The binder in this series, a nanobody, covers a patch of helices and loops on a DUF6869 domain-containing protein from Rhodobacterales. The surface combines a hydrophobic cluster of leucines and a tryptophan with several acidic residues and a pair of arginines.

Target sequence: MIPRATVAAALDLPADTDALPEGDLPVDRLARRMLDAMARPDTDETNLWTLDLFHHLCRSAPDLALDTVLAMLDAAPDSAAEIGAGPLTDLMTASGAEVIDRIEGDDRPALTDALREVDATTFEHPFLRARIEAAQG

Starting nanobody: EVQLVESGGGLVQPGRSLTLSCAASGSTISGYPMGWYRQAPGKQRELVAAIDPKRISYADSVKGRFTISRDNAKNSIYLQMNSLRPEDTALYYCARGNYYTGTLDYWGQGTQVTVSS

Predicted starting complex, target first:
């Protein structure tokens, strides 16, 4: 669950905004909206809020961002390459050190496939780069 | 009940300008994603411009010519259309979206813009 206050902050909305539903946002809901946005990138701009929220989570709550990536992979394993090239790359770039232990401990084939789309050579920290490369298999 | 009412359409010559307005009632537009859409005869409805608190985006065909804006105090959005072309001829709609569902929940009736010599 992503706190409602975190969603409001990520979208530059007041805490008391009417524009958001009551309650916290389930991670599975965000994952579904992100997959919808990836499938239709140029037909409706209203799903762009998912990018704003996801990028906020990458910086402020990296574990929730990883939960979202894993939920995307569970829902659409055939999209692992796109998930790897997009949201997983953004997460690793912003907070890879914070999530690499969980990534190493996860054995989903779809996560390994997604990781292969992350360009490890763009990471300046040599220990993080080596761990990403090892997880890529 | 939420209502959106467009105005400002009309017949204009190529190269001229128009400003469209969309006034909302029954609920605030503050914080909501809003947009302008258009539909030409025989074509599908297409995005023209969108606005939310963090960003503005435009269709490629109107970048540099059209400007969307929002006035929360008047509960309205606007579309400034400059350098109008015959291919901008369409029925123009405003719409209010929903973040979580990714849907456009409320639409206006539309205002006609006709660009012709």
């Amino acid at each position: 669950m992503i706190p409602r206050a975190t969603v409001a902050a990520a979208l530059d909305l007041p805490a008391d905004t009417d524009a958001l539903p009551e309650g916290d946002l389930p991670v599975d809901r965000l994952a579904r909206r992100m997959l919808d946005a990836m499938a239709r990138p140029d037909t409706d701009e209203t799903n762009l809020w998912t990018l704003d929220l996801f990028h906020h989570l990458c910086r402020s709550a990296p574990d929730l961002a990883l939960d979202t990536v894993l939920a995307m992979l569970d829902a659409a394993p055939d999209s692992a390459a796109e998930i790897g090239a997009g949201p997983l790359t953004d997460l690793m770039t912003a907070s890879g050190a914070e999530v690499i232990d969980r990534i190493e401990g996860d054995d989903r084939p779809a996560l390994t496939d997604a990781l292969r789309e992350v360009d490890a050579t763009t990471f300046e920290h040599p220990f993080l780069r080596a761990r990403i490369e090892a997880a890529q298999g | 009940e939420v209502q959106l009412v467009e105005s400002g359409g009309g017949l204009v010559q190529p190269g001229r300008s128009l400003t469209l307005s969309c006034a909302a009632s029954g609920s605030t537009i503050s914080g909501y994603p809003m947009g302008w859409y258009r539909q030409a005869p025989g074509k599908q409805r297409e995005l023209v411009a969108a606005i939310d608190p963090k960003r503005i985006s435009y269709a490629d065909s109107v970048k540099g010519r059209f400007t969307i804006s929002r006035d929360n105090a008047k509960n309205s959005i606007y579309l400034q259309m400059n350098s109008l072309r015959p291919e901008d001829t369409a029925l123009y709609y405003c719409a209010r979206g929903n973040y979580y569902t990714g849907t456009l929940d409320y639409w206006g009736q539309g205002t006609q813009v006709t660009v012709s010599s």

All structures and outcomes here are computed predictions, and none has been tested experimentally. Residues are numbered sequentially along each chain, without an antibody numbering scheme. Each candidate adds one mutation to the incumbent, the best design so far, and the mutation is carried forward only where stated.

## Candidate 1: T101E

Where is T101E predicted to land relative to the starting design?

Result: Above it, so the mutation is kept. In CDR3, T101 only grazes target R33, whereas E101 forms a salt bridge with target R29. Matching this positive patch probably outweighs the contacts lost elsewhere, including a backbone hydrogen bond from binder Y99 to target W49.

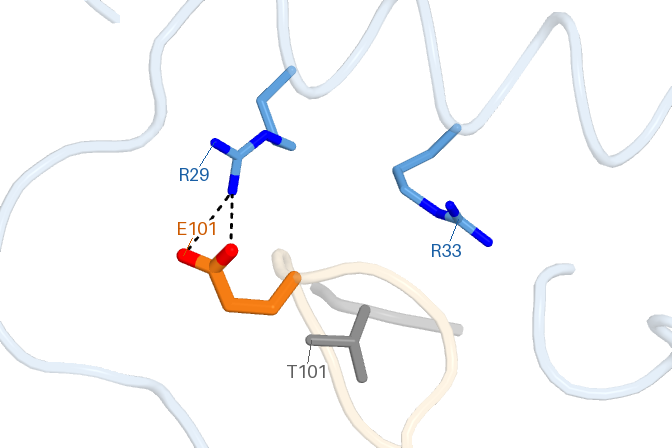
T101E is shown with the old side chain in gray, the new one in orange, and target R29 and R33 in blue. Here and below, any dashes link polar atoms that lie close in one sampled model; the discussion ignores those that don't recur across predictions.

## Candidate 2: R55N

Is R55N expected to bind the target worse?

Result: No, about equally, and the incumbent stays. R55 in CDR2 forms a salt bridge with target D52. Asparagine instead hydrogen-bonds to it and rests against target L48, while binder K54 loses its salt bridge to target D12. A neutral polar partner for target D52 seems sufficient.

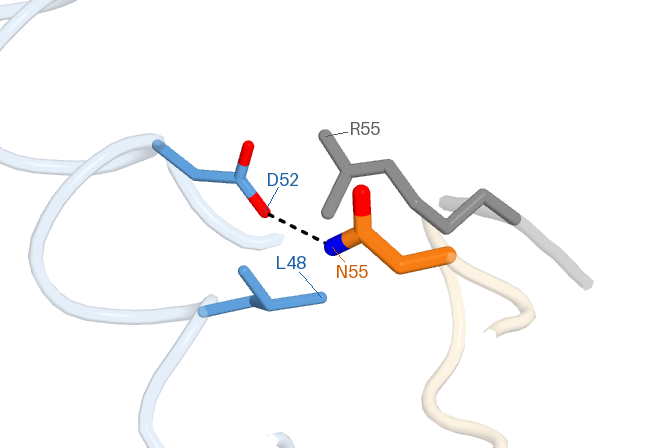
R55N is shown with target L48 and D52.

## Candidate 3: Y99F

With Y99F, would the modelled binder hold the target more firmly?

Result: No, less firmly. This CDR3 ring still meets target L11, A19, L20 and W49, and its backbone gains a hydrogen bond to W49, but contact with target L13 disappears. The tyrosine hydroxyl may provide useful extra reach.

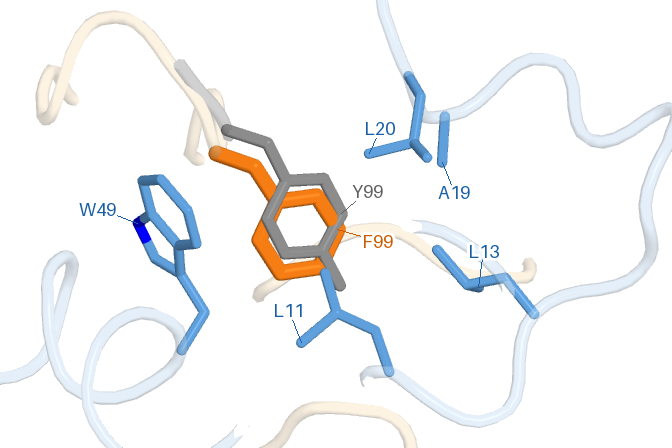
Y99F appears among target L11, L13, A19, L20 and W49.

## Candidate 4: P33K

Where does the prediction place P33K against the incumbent?

Result: Above it, and P33K is carried forward. The CDR1 proline lies against target T46, while lysine runs alongside target E45 and forms a salt bridge with it. Backbone hydrogen bonds also appear from binder Y99 to target W49 and from binder G102 to target T46. Both charge pairing and a better-seated CDR3 may contribute.

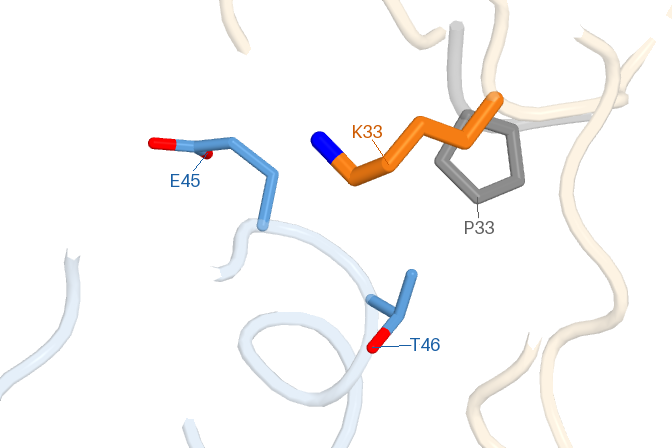
P33K is drawn beside target E45 and T46.

## Candidate 5: G31A

Is G31A predicted to weaken binding?

Result: Yes, greatly. G31 in CDR1 just brushes target L13 and A19, and with alanine the nanobody cannot be placed reliably on the target. Since only a methyl group is added, the loop may need a backbone shape that favors glycine.

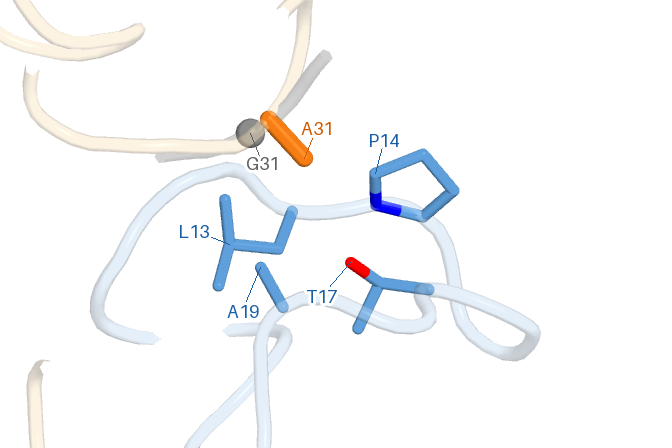
G31A is shown with target L13, P14, T17 and A19.

## Candidate 6: K54Y

Would K54Y give a firmer predicted hold?

Result: No, a far weaker one. K54 in CDR2 lies against target L11, D12 and D52, making a salt bridge with D12. The tyrosine candidate has no dependable binding geometry, plausibly because a bulky neutral ring suits these acidic neighbors poorly.

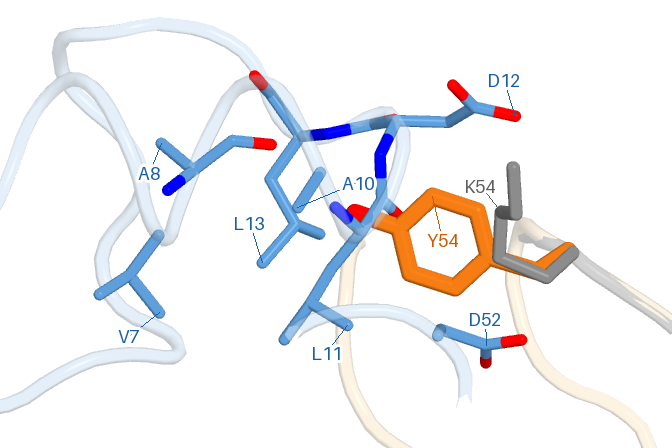
K54Y is laid onto the earlier design's pose, with target residues including L11, D12 and D52.

## Candidate 7: Y32I

Where is Y32I expected to rank beside the incumbent?

Result: Far below it. Y32 in CDR1 covers target D18 and A19 and hydrogen-bonds to the D18 backbone. Isoleucine offers neither a flat ring nor a polar tip, which may explain why no convincing complex emerges.

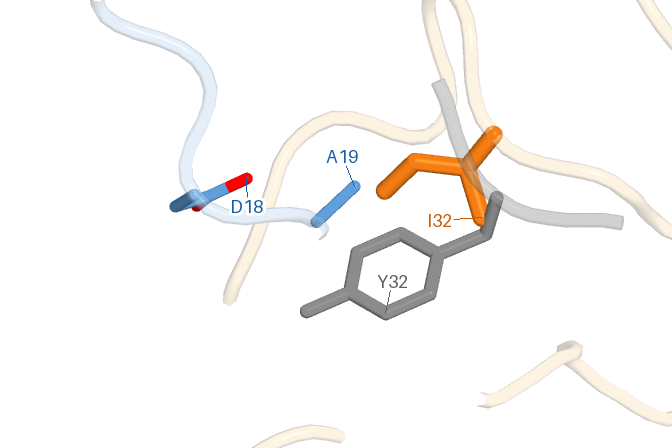
Y32I appears beside target D18 and A19.

## Candidate 8: R55M

Is R55M computed to bind worse?

Result: Yes, much worse, and its position on the target is uncertain. Methionine is long like arginine but cannot replace the salt bridge to target D52. Since asparagine is tolerated, the likely requirement is a polar interaction, with or without charge.

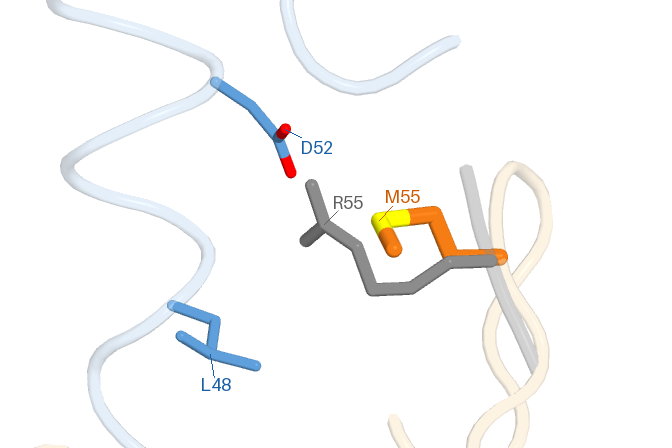
R55M is overlaid on the earlier design's pose, with target L48 and D52.

## Candidate 9: Y100H

With Y100H, would the nanobody be expected to grip more tightly?

Result: No, far less tightly. Y100 in CDR3 nestles among target V7, L20, P21, L25 and W49, with a backbone hydrogen bond to target R33. Histidine yields no trustworthy placement, and its smaller, more polar ring probably fills this hydrophobic site poorly.

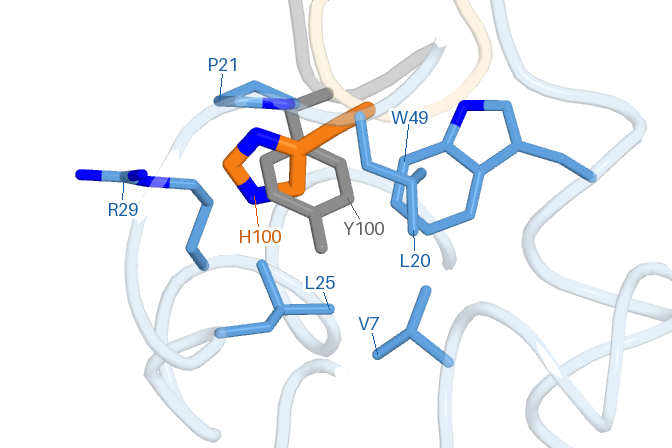
Y100H is shown among target V7, L20, P21, L25, R29 and W49.

## Candidate 10: P53Y

Where does P53Y stand against the incumbent in the prediction?

Result: Far below it. P53 in CDR2 touches target D12. Tyrosine reaches target L11, L13 and W49 and hydrogen-bonds to target D52, but binder K33 and A50 lose contact with target E45, salt bridge included. Accommodating the ring appears to cost more than its new contacts return.

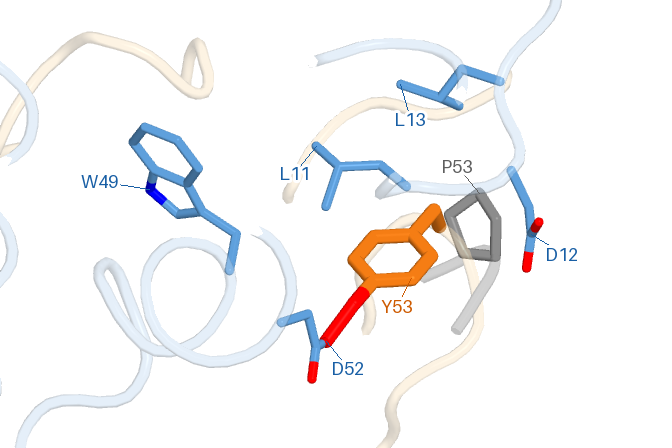
P53Y is drawn with target L11, D12, L13, W49 and D52.

## Candidate 11: K33I

Is K33I expected to bind less well?

Result: Yes, less well. Isoleucine rests on target T46, as the original proline does, and gives up lysine's packing and salt bridge with target E45. This supports the idea that engaging E45 is worth more here than a nonpolar contact with T46.

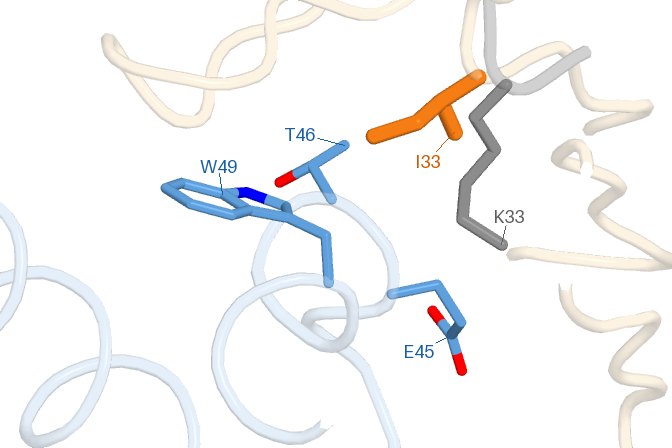
K33I appears with target E45, T46 and W49.

## Candidate 12: P53T

Would P53T strengthen the modelled hold?

Result: No, it weakens it sharply. Threonine exchanges proline's contact with target D12 for a hydrogen bond to the backbone of target L11, and the salt bridge between binder K33 and target E45 is again lost. With both small and large replacements faring badly, proline's rigidity may be what matters.

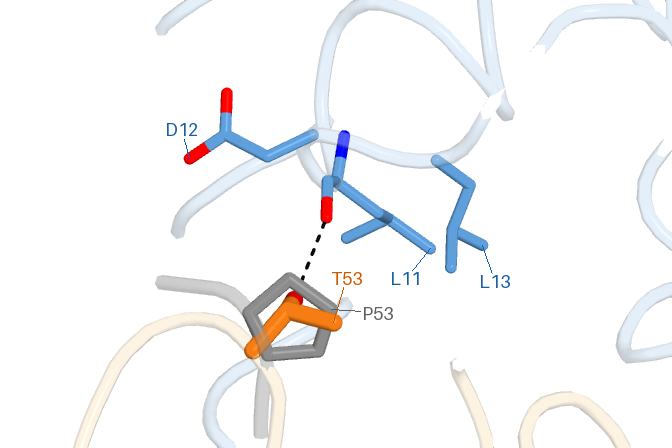
P53T is shown beside target L11, D12 and L13.

## Candidate 13: L104Y

Where is L104Y predicted to land relative to the incumbent?

Result: Far above it, making this the new incumbent. Leucine and tyrosine at this CDR3 position both lean on target T46. Elsewhere, binder P53 and R55 gain contacts with target L13 and L48 respectively, while binder A50 leaves target E45. The broader ring may seat the nanobody better, but these small shifts do not clearly explain so large a gain.

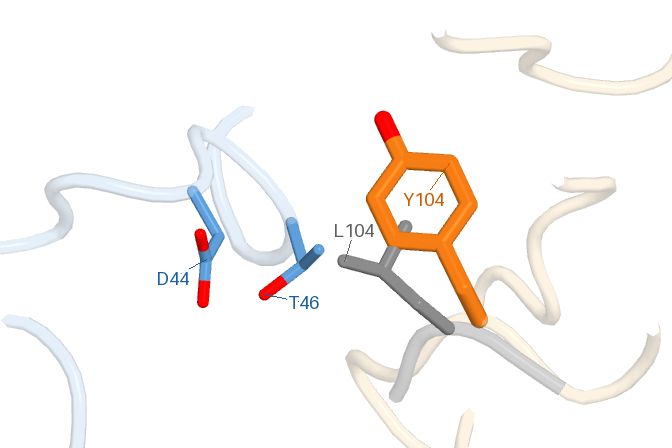
L104Y is drawn with target D44 and T46.

## Candidate 14: Y99D

Is Y99D predicted to bind worse?

Result: Yes, far worse, with no reliable arrangement of the complex. The Y99 ring sits against target L11, L20 and W49. Aspartate removes that broad surface and would put a charge in nonpolar surroundings, probably a harsher change than losing the hydroxyl in Y99F.

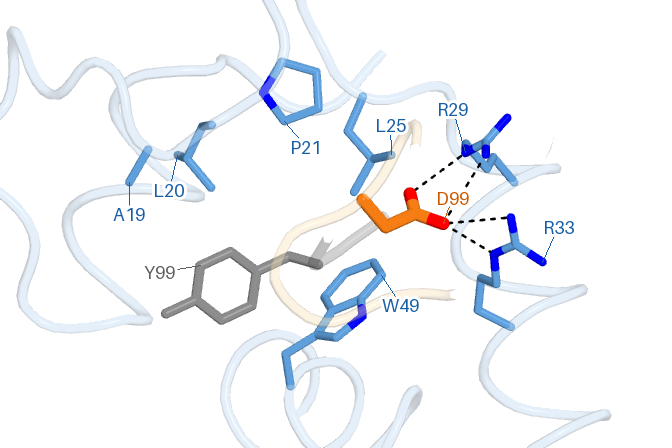
Y99D appears with target residues including A19, L20, P21 and W49.

## Candidate 15: G31Y

With G31Y, would the computed grip be firmer?

Result: No, much looser. Tyrosine turns glycine's glancing touch into packing against target L13 and P14, while binder T28 loses contact with target D18. The contacts alone do not explain the size of the drop, but together with G31A it suggests that CDR1 needs glycine's backbone freedom.

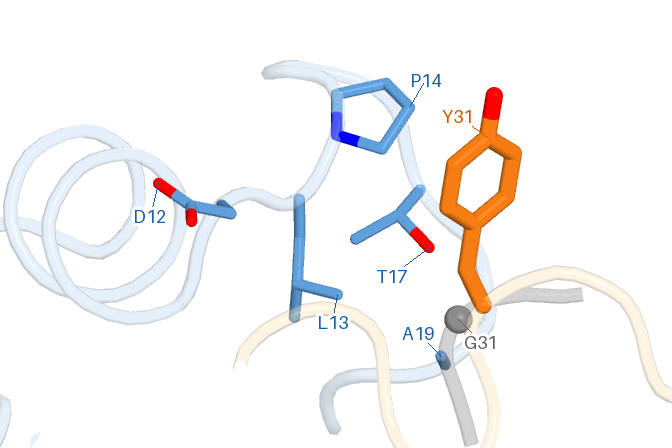
G31Y is shown with target D12, L13, P14, T17 and A19.

## Candidate 16: E101V

Where does the prediction rank E101V against the incumbent?

Result: Far below it. In the incumbent, E101 forms salt bridges with target R29 and R33, and its backbone hydrogen-bonds to R33. Valine keeps no consistent contact with the target. Like the original threonine, it is short and uncharged, which points to the value of glutamate's charge and reach.

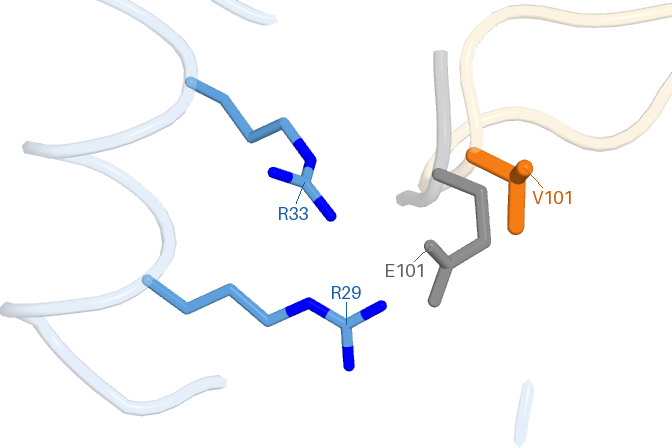
E101V is drawn beside target R29 and R33.

## Candidate 17: Y100R

Would Y100R be expected to hold the target more firmly?

Result: No, far less firmly, and the candidate finds no well-defined position. Y100 fills the site lined by target V7, L20, P21, L25 and W49 and also touches target R29. Arginine would bring a positive charge into a hydrophobic site beside another positive charge, a likely mismatch on both grounds.

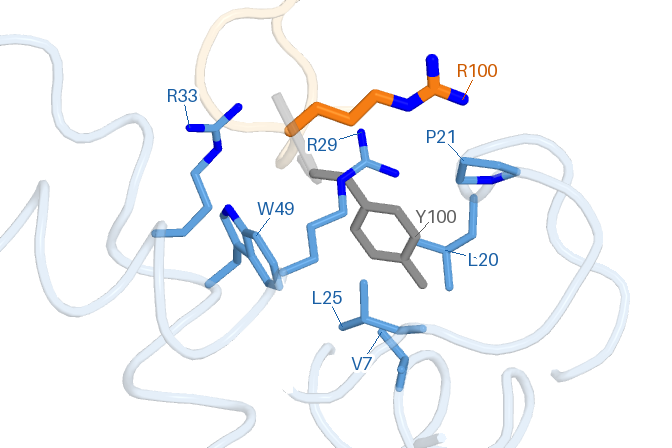
Y100R is laid onto the earlier design's pose, with target residues including V7, L20, L25, R29 and W49.

## What does this target want from a binder?

The best design overall is candidate 13, which carries T101E, P33K and L104Y. It ranks far above the start, and its interface is predicted with confidence.

Final nanobody: EVQLVESGGGLVQPGRSLTLSCAASGSTISGYKMGWYRQAPGKQRELVAAIDPKRISYADSVKGRFTISRDNAKNSIYLQMNSLRPEDTALYYCARGNYYEGTYDYWGQGTQVTVSS

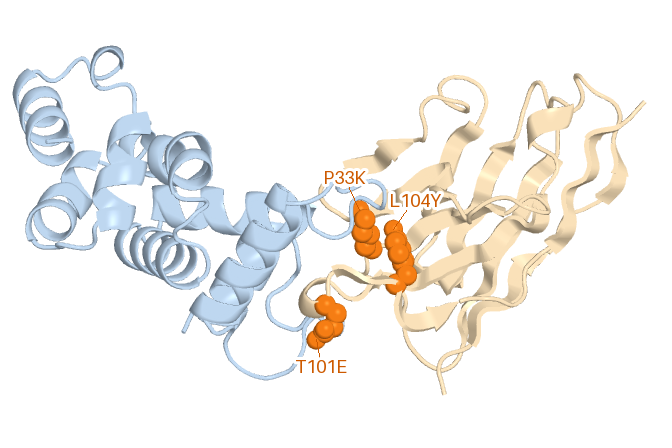
The whole final complex shows the target in pale blue, the binder in pale orange, and the side chains changed by T101E, P33K and L104Y as orange spheres.

The predictions favor an aromatic center, with binder Y99 and Y100 against the hydrophobic cluster around target L20 and W49. Tyrosine is also preferred at binder position 32, where it hydrogen-bonds to the backbone of target D18, and at position 104, over target T46.

Around that center, they favor complementary charges: binder E101 facing target R29 and R33, binder K54 facing target D12, and binder K33 beside target E45, although in the final complex this lysine hydrogen-bonds to the E45 backbone instead of forming a salt bridge. Binder position 55 appears to need a polar partner for target D52, and arginine and asparagine serve about equally.

They also favor keeping binder G31 and P53, probably for loop shape, even where a larger residue offers new contacts. They disfavor charged or smaller polar side chains in the aromatic center, and hydrophobic replacements at the positions that face the target's charges.